A tryptophan at the end of a target loop is the landmark of this site on a HepT-like domain-containing protein from Clostridia. A 75-residue minibinder lays two helices across the site, one of them against that tryptophan.

Target sequence: MKLRDLLILEARLNEEKENLERLKKTLQARGFWATPQQEISLRQADEFTLRALASVLLDYYTGIENMFEEIAKAVDGSLPSGQEWHKDLLRQMKLDINGIRPAVITRTTFALLDEYRKFRHLVRNIYGFNLIPERLEPLLNRLPEVDQRLKNEVDGFIKQMYEIIRRSVN

Starting binder: PLSRPARMLLDAIRALRALRARRARRRREDEDDGGGDEERRRRRREDDDEHIRFAERNVSFMIRQAPEALAAILA

A model of the two together, with the target as the first chain:
Amino acid sequence: MKLRDLLILEARLNEEKENLERLKKTLQARGFWATPQQEISLRQADEFTLRALASVLLDYYTGIENMFEEIAKAVDGSLPSGQEWHKDLLRQMKLDINGIRPAVITRTTFALLDEYRKFRHLVRNIYGFNLIPERLEPLLNRLPEVDQRLKNEVDGFIKQMYEIIRRSVN
Amino acid sequence: PLSRPARMLLDAIRALRALRARRARRRREDEDDGGGDEERRRRRREDDDEHIRFAERNVSFMIRQAPEALAAILA
């Protein structure tokens, strides 16, 4: 991988980070960004609110997948294409690929993100009228941790990639 | 200032526009790629379309539940 390619990848990842930040600000403005001291309850949320939150959570996870697709294209040179490609993409990001790149995310972050992937799958199947607060609450309350971990781990991955390129120039 | 339902509807409309812009950008990139795994592109296109249809149904639901929210946005 050339330095120019890594610079382009970083720029594209920053665009996705800006999109995720916009979604975070939407949640913050509506009082739906949890803190360690204040969990969010959806017990009394109406269907209008539940659908809006489900939409934001889906958009947030899709933004994360877009970042991972950019990494897979630019660094791995391959993207999953089977029926389970969402799951396979997420699995690919936790792999340390010998001679190519370190893992992009930790196993802890993978486990957190896998819950959002499962939610995305369910959205296709239950989005008539039965959006359940109990399914949304854990995702919504964990999102600040996901956001922090993802930023740290993707930034750490990019730093490691610059180091790999720097060492290989000699 | 917009009511809470009107603000939420406006946010949903803006999100739908962003999804449509991303689909358009991805389609241009696929054309520029020239070749590659056609099954992967088809599955990605289907996924993009499904996401947009979900967002469209969600906006439609919001308008039906709170028609005054749309009126406030258009005023």
């Amino acid at each position: 991988m050339k330095l120019r390619d890594l610079l382009i990848l970083e720029a594209r990842l920053n665009e996705e980070k800006e999109n995720l930040e916009r979604l975070k600000k939407t949640l913050q403005a509506r009082g739906f960004w949890a803190t360690p001291q204040q969990e969010i309850s959806l017990r009394q949320a109406d269907e209008f609110t539940l659908r809006a939150l489900a939409s934001v959570l889906l958009d947030y996870y899709t933004g994360i997948e877009n970042m991972f697709e950019e990494i897979a294209k630019a660094v791995d040179g391959s993207l999953p294409s089977g029926q389970e490609w969402h799951k396979d993409l997420l699995r690919q990001m936790k792999l340390d690929i010998n001679g190519i790149r370190p893992a992009v995310i930790t196993r802890t972050t993978f486990a957190l993100l896998d819950e959002y992937r499962k939610f995305r799958h369910l959205v296709r199947n239950i989005y008539g009228f039965n959006l359940i607060p109990e399914r949304l609450e854990p995702l919504l309350n964990r999102l600040p941790e996901v956001d922090q971990r993802l930023k740290n781990e993707v930034d750490g991955f990019i730093k490691q990639m610059y180091e790999i390129i720097r060492r290989s120039v000699n | 200032p917009l009511s809470r339902p009107a603000r939420m509807l406006l946010d949903a409309i803006r999100a739908l526009r962003a999804l449509r812009a991303r689909r358009a950008r991805r389609r241009r990139e696929d054309e520029d790629d020239g070749g590659g795994d056609e099954e992967r592109r088809r599955r990605r296109r289907e996924d993009d379309d499904e996401h947009i249809r979900f967002a469209e149904r969600n906006v439609s639901f919001m308008i039906r539940q709170a028609p005054e929210a749309l009126a406030a946005i258009l005023a």

Every structure here, and every verdict on whether a change strengthens, weakens or preserves binding, is computed rather than measured.

Q: I'm curious: does R26Y leave the target bound more firmly than the starting design does?

A: No, less firmly, by prediction. In the binder's first helix, R26 hydrogen-bonds to target N66 and forms a salt bridge with target E69. Tyrosine only grazes N66 and has no charge to offer E69, which probably explains the loss.

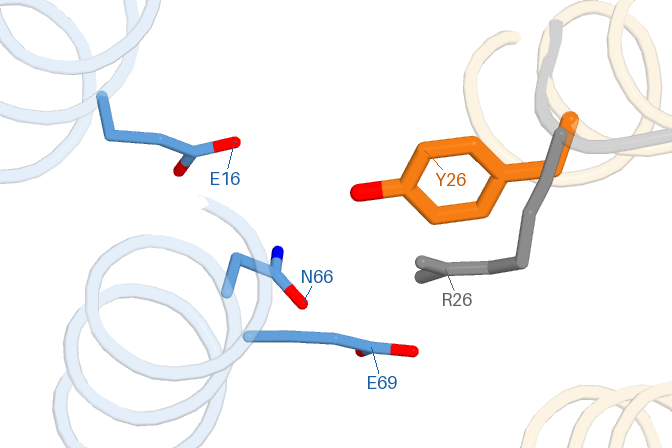
R26Y, with the old side chain in gray, the new one in orange, and target E16, N66 and E69 in blue. These views use one predicted model apiece and draw its polar contacts as dashes; the text follows the consensus of the predictions, so the two can differ.

Q: Compare the R40I mutant with the starting design: which is predicted to bind more tightly?

A: Neither; they look equivalent. At this second-helix position, isoleucine rests against target L79 and S81 as arginine did, suggesting that the contact needs no positive charge. The change is not kept.

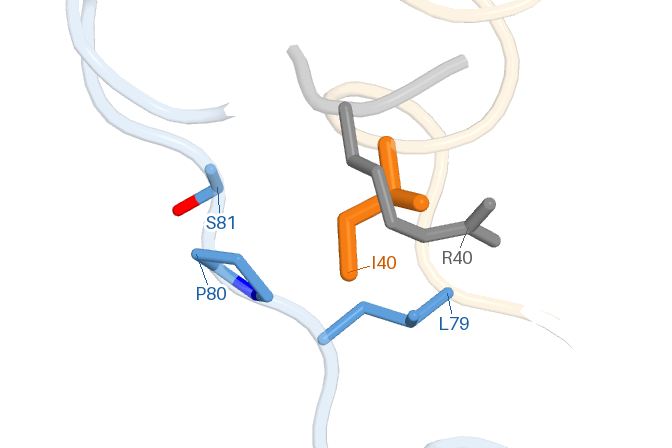
R40I beside target L79, P80 and S81.

Q: Does D47Q make this a better binder?

A: No, it is predicted to be far worse. In the second helix, D47 touches target W85, hydrogen-bonds to H86 and forms salt bridges with R120 and R124. Glutamine is longer and uncharged, but the mutant cannot be placed reliably on the target, so the cause remains uncertain.

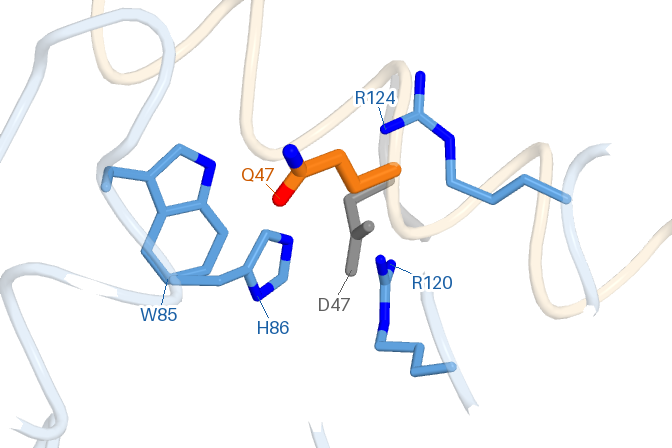
D47Q with target W85, H86, R120 and R124.

Q: Would you expect A55V to hold the target more firmly than the starting design does?

A: Yes, the predicted hold is far firmer. Binder A55, in the second helix, has no steady contact, and valine only brushes target S55. Elsewhere, binder R4 gains a hydrogen bond to the backbone of target R30, binder M8 reaches that same arginine, and binder F54 shifts from target S55 to A54. The larger side chain may act by reseating the helices. This mutant becomes the best design so far.

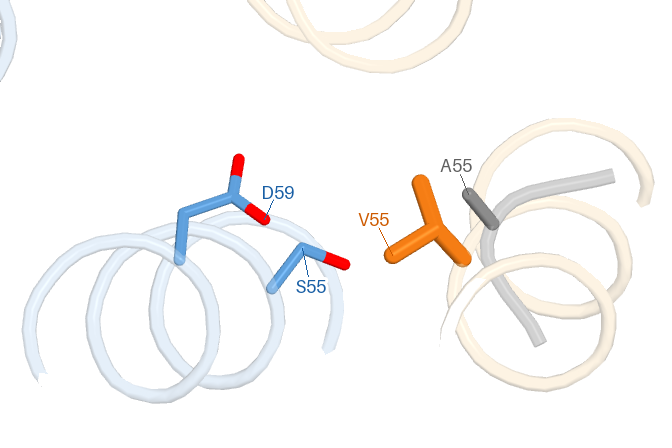
A55V near target S55 and D59.

Q: Which should bind more tightly, the mutant with A15Y and A66D or the best design so far?

A: The best design so far, by a wide predicted margin. Binder A15, in the first helix, just reaches target D59, while A66, in a binder loop, lies against target F48. The mutant has no dependable placement. Crowding by tyrosine or a charge beside the aromatic ring could be responsible, but this pair cannot separate them.

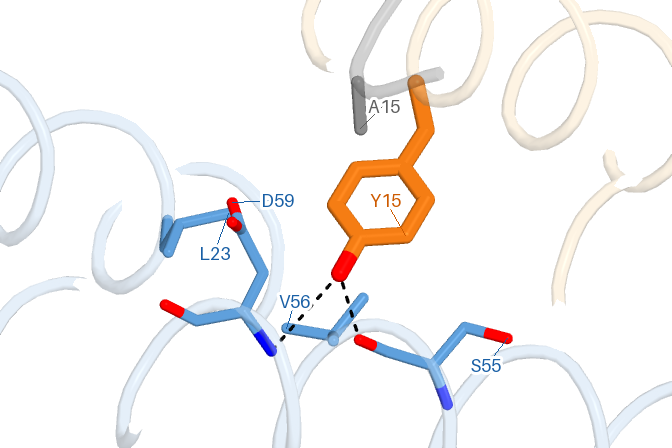
A15Y among target L23, S55, V56 and D59.

Q: Do R4M and R40S make this a better binder?

A: No, predicted binding is about the same. In the first helix, methionine rests on target R30, replacing arginine's hydrogen bond to its backbone. Serine at binder position 40 gives up target L79 and only skims P80 and S81. Neither binder arginine seems essential, though both stay.

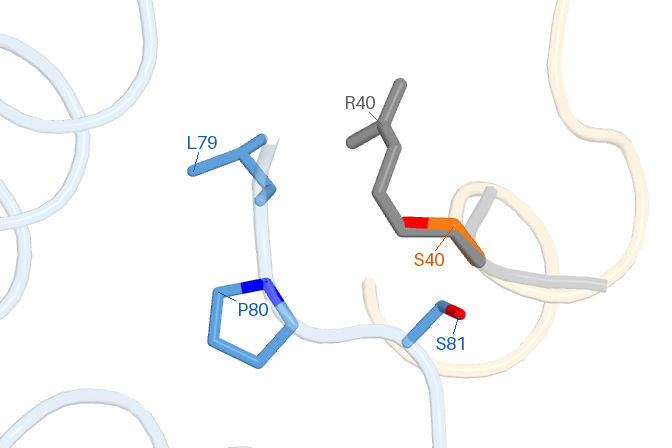
R40S beside target L79, P80 and S81.

Q: What is your sense of R26M with R43Y: is the target held more firmly than by the best design so far?

A: No, less firmly, as modelled. Methionine loses the hydrogen bond to target N66 and finds no steady partner. In the second helix, tyrosine keeps target G82 and Q83 but loses W85 and the hydrogen bond to the S81 backbone. The result echoes R26Y, although either change could contribute.

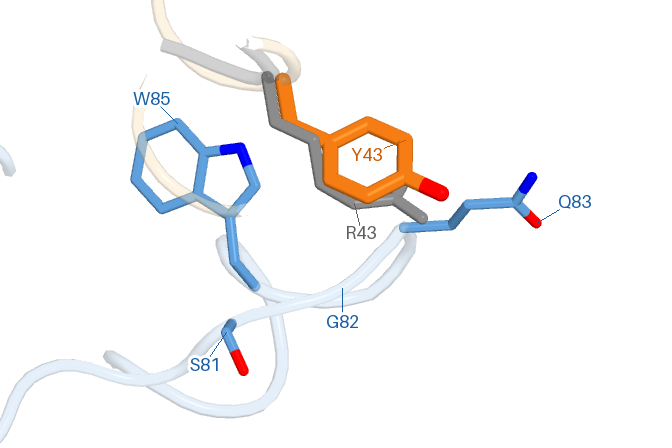
R43Y with target S81, G82, Q83 and W85.

Q: Compare the mutant carrying F54H and N58H with the best design so far: which binds more tightly?

A: The best design so far is predicted to bind far more tightly. In the second helix, F54 sits against nonpolar target A54, L58 and V123; histidine keeps only L58 of these and touches Y127. Binder N58 hydrogen-bonds to target R51 and S55, whereas histidine touches them without those bonds. Poorer nonpolar packing, lost hydrogen bonds or both may explain the drop.

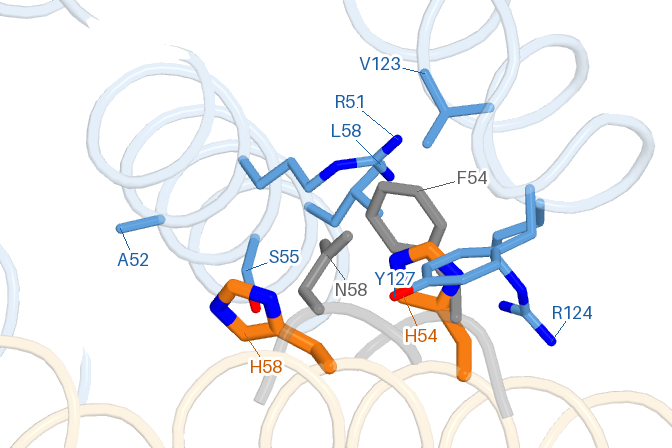
F54H and N58H with target R51, S55, L58, V123 and Y127.

Q: Does M8F improve the binder?

A: No, it makes predicted binding far worse. In the first helix, M8 fits among target R30, F48 and T49. Phenylalanine trades T49 for A52, while binder D11 loses target T26 and binder N58 loses its hydrogen bond to target S55. A rigid ring may disturb a fit that flexible methionine allows.

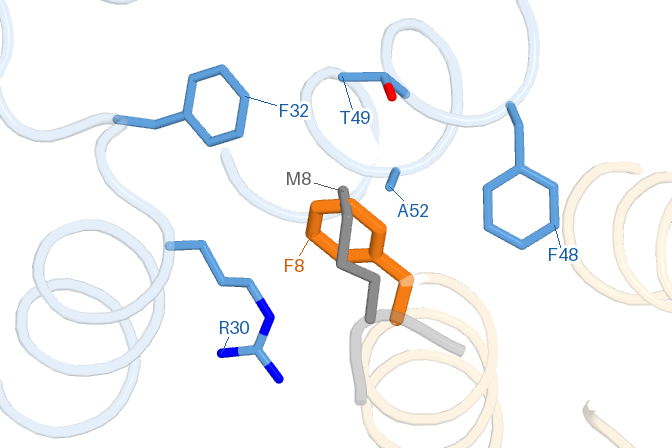
M8F among target R30, F32, F48, T49 and A52.

Q: I wonder about R43D: does it leave the target bound more firmly than the best design so far does?

A: No, about as firmly, by prediction. Arginine hydrogen-bonds to the backbone of target S81; aspartate bonds to that of G82 and still touches W85. Backbone offers both donors and acceptors, which may be why reversing the charge is tolerated. The binder keeps R43.

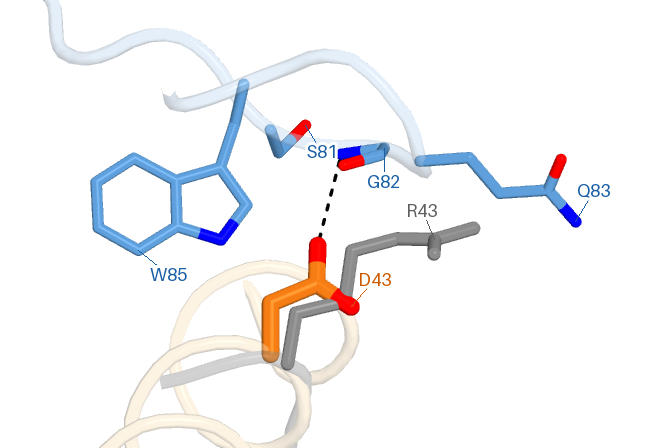
R43D with target S81, G82, Q83 and W85.

Q: Set the mutant with R43M and A66D beside the best design so far: which has the tighter predicted binding?

A: Neither; they look alike. Methionine loses the backbone hydrogen bond but keeps target G82 and W85, and aspartate touches target F48 as alanine did. Tolerance of A66D here points toward A15Y in the earlier loss, without proving it. Neither change is kept.

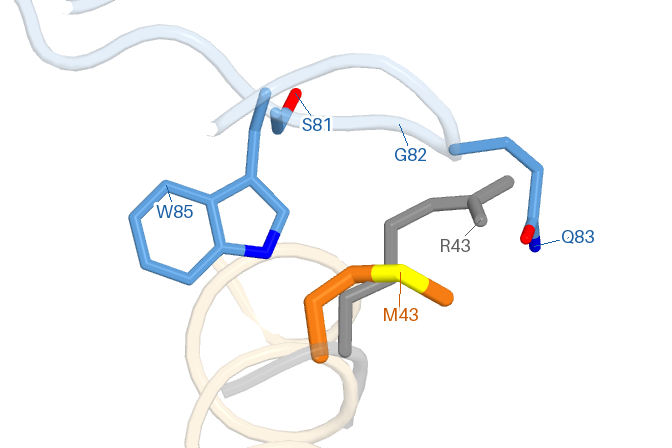
R43M with target S81, G82, Q83 and W85.

Q: Do R40H and D47S make this a better binder?

A: Yes, they are predicted to. Histidine keeps target L79, adds W85, and hydrogen-bonds to E69 and the P80 backbone. Serine gives up aspartate's contacts with target W85 and H86 and replaces the R120 salt bridge with hydrogen bonds. It also removes a negative charge near target E65, which now pairs with binder R44. Either change could drive the gain, and both join A55V in the best design so far.

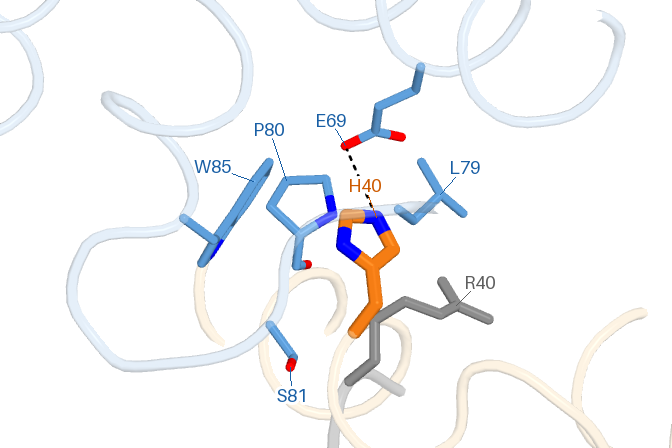
R40H among target E69, L79, P80, S81 and W85.

Q: In your view, do L9V and V55Y hold the target more firmly than the best design so far does?

A: No, the computed hold is weaker. Valine at position 9 of the first helix meets target F48 more fully than leucine did, and tyrosine at binder position 55 presses against target S55 and D59. However, binder M8 loses target T49, binder D11 loses target T26, and binder H51 loses its hydrogen bond to target T62. The new contacts may come at the expense of the wider fit.

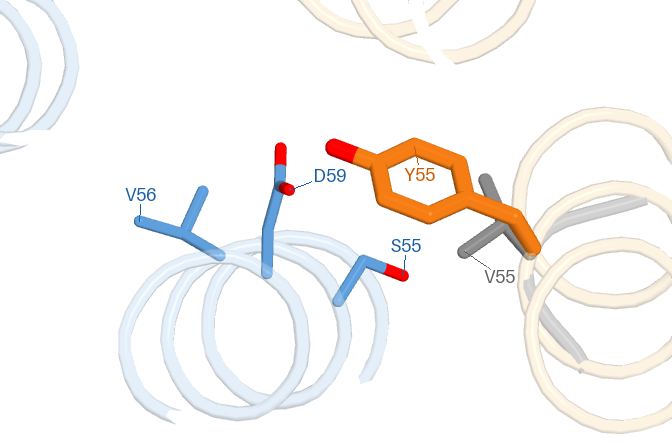
V55Y near target S55, V56 and D59.

Q: Which binds more tightly, the E39P mutant or the best design so far?

A: Neither, according to the prediction. Binder E39 leans on target S81, which proline hardly reaches. Proline is often tolerated near the start of a helix, as here in the second, and this contact seems dispensable. E39 stays.

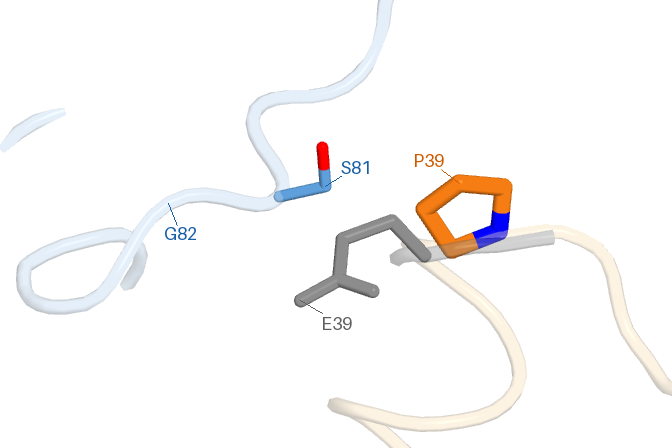
E39P beside target S81 and G82.

Q: Do A12N and Q65R yield a better binder?

A: No, it is predicted to be no different. In the first helix, asparagine hydrogen-bonds to target S55 and the A52 backbone, where alanine had no steady contact. In the second, arginine lies against target F48, which glutamine only grazed. Binder M8 loses that same F48, perhaps offsetting the gains. Neither change is carried forward.

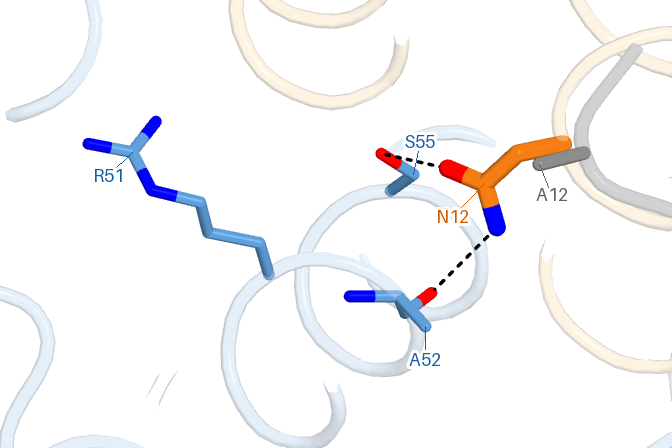
A12N near target R51, A52 and S55.

Q: I'd value your guess on D33R: does it leave the target bound more firmly than the best design so far does?

A: No, just as firmly, as modelled. D33, in a binder loop, has no steady partner. Arginine comes near the like charge of target K73 at no apparent cost, perhaps because the loop can give way. The change is not kept.

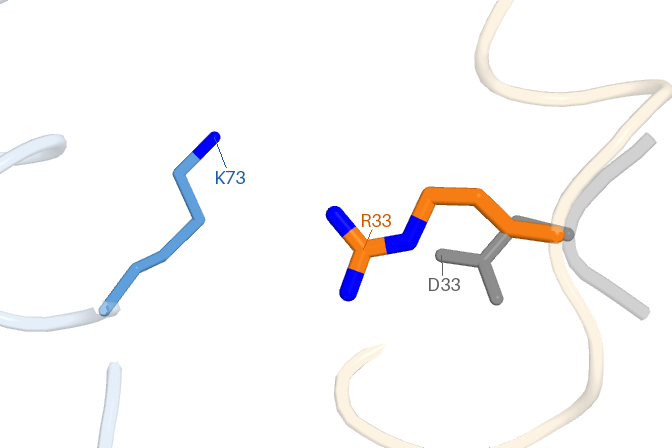
D33R near target K73.

The best design overall carries R40H, D47S and A55V. It is predicted to bind far better than the start, with a confidently modelled interface.

Final binder: PLSRPARMLLDAIRALRALRARRARRRREDEDDGGGDEEHRRRRRESDDEHIRFVERNVSFMIRQAPEALAAILA

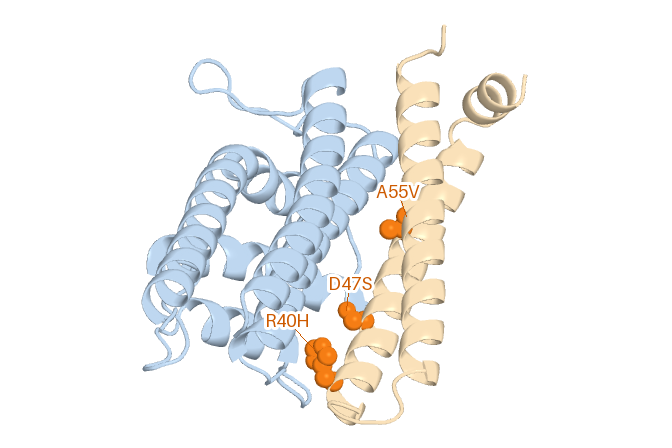
The final complex, with the target in pale blue, the binder in pale orange, and the side chains changed by R40H, D47S and A55V as orange spheres.

Along the binder's first helix, the predictions favor flexible methionine at position 8, against target R30, F48 and T49, and arginine at 26, facing target N66 and E69. Along the second, they favor a modest nonpolar side chain at 55, where valine gives the clearest gain. On evidence from paired changes, they also favor phenylalanine at 54 for the patch around target L58 and V123, with asparagine at 58 for hydrogen bonds to target R51 and S55. Likewise, they favor histidine at 40, beside target E69 and W85, together with small, neutral serine at 47, near target R120.

Binder positions 33 and 39 look tolerant, as does 43 in the mutants that keep contact with target W85. The predictions disfavor phenylalanine at 8, tyrosine at 26 and glutamine at 47, and, less certainly, bulky tyrosine at 15, 43 or 55. Extra contacts alone do not ensure better predicted binding, so check what each change costs elsewhere in the interface.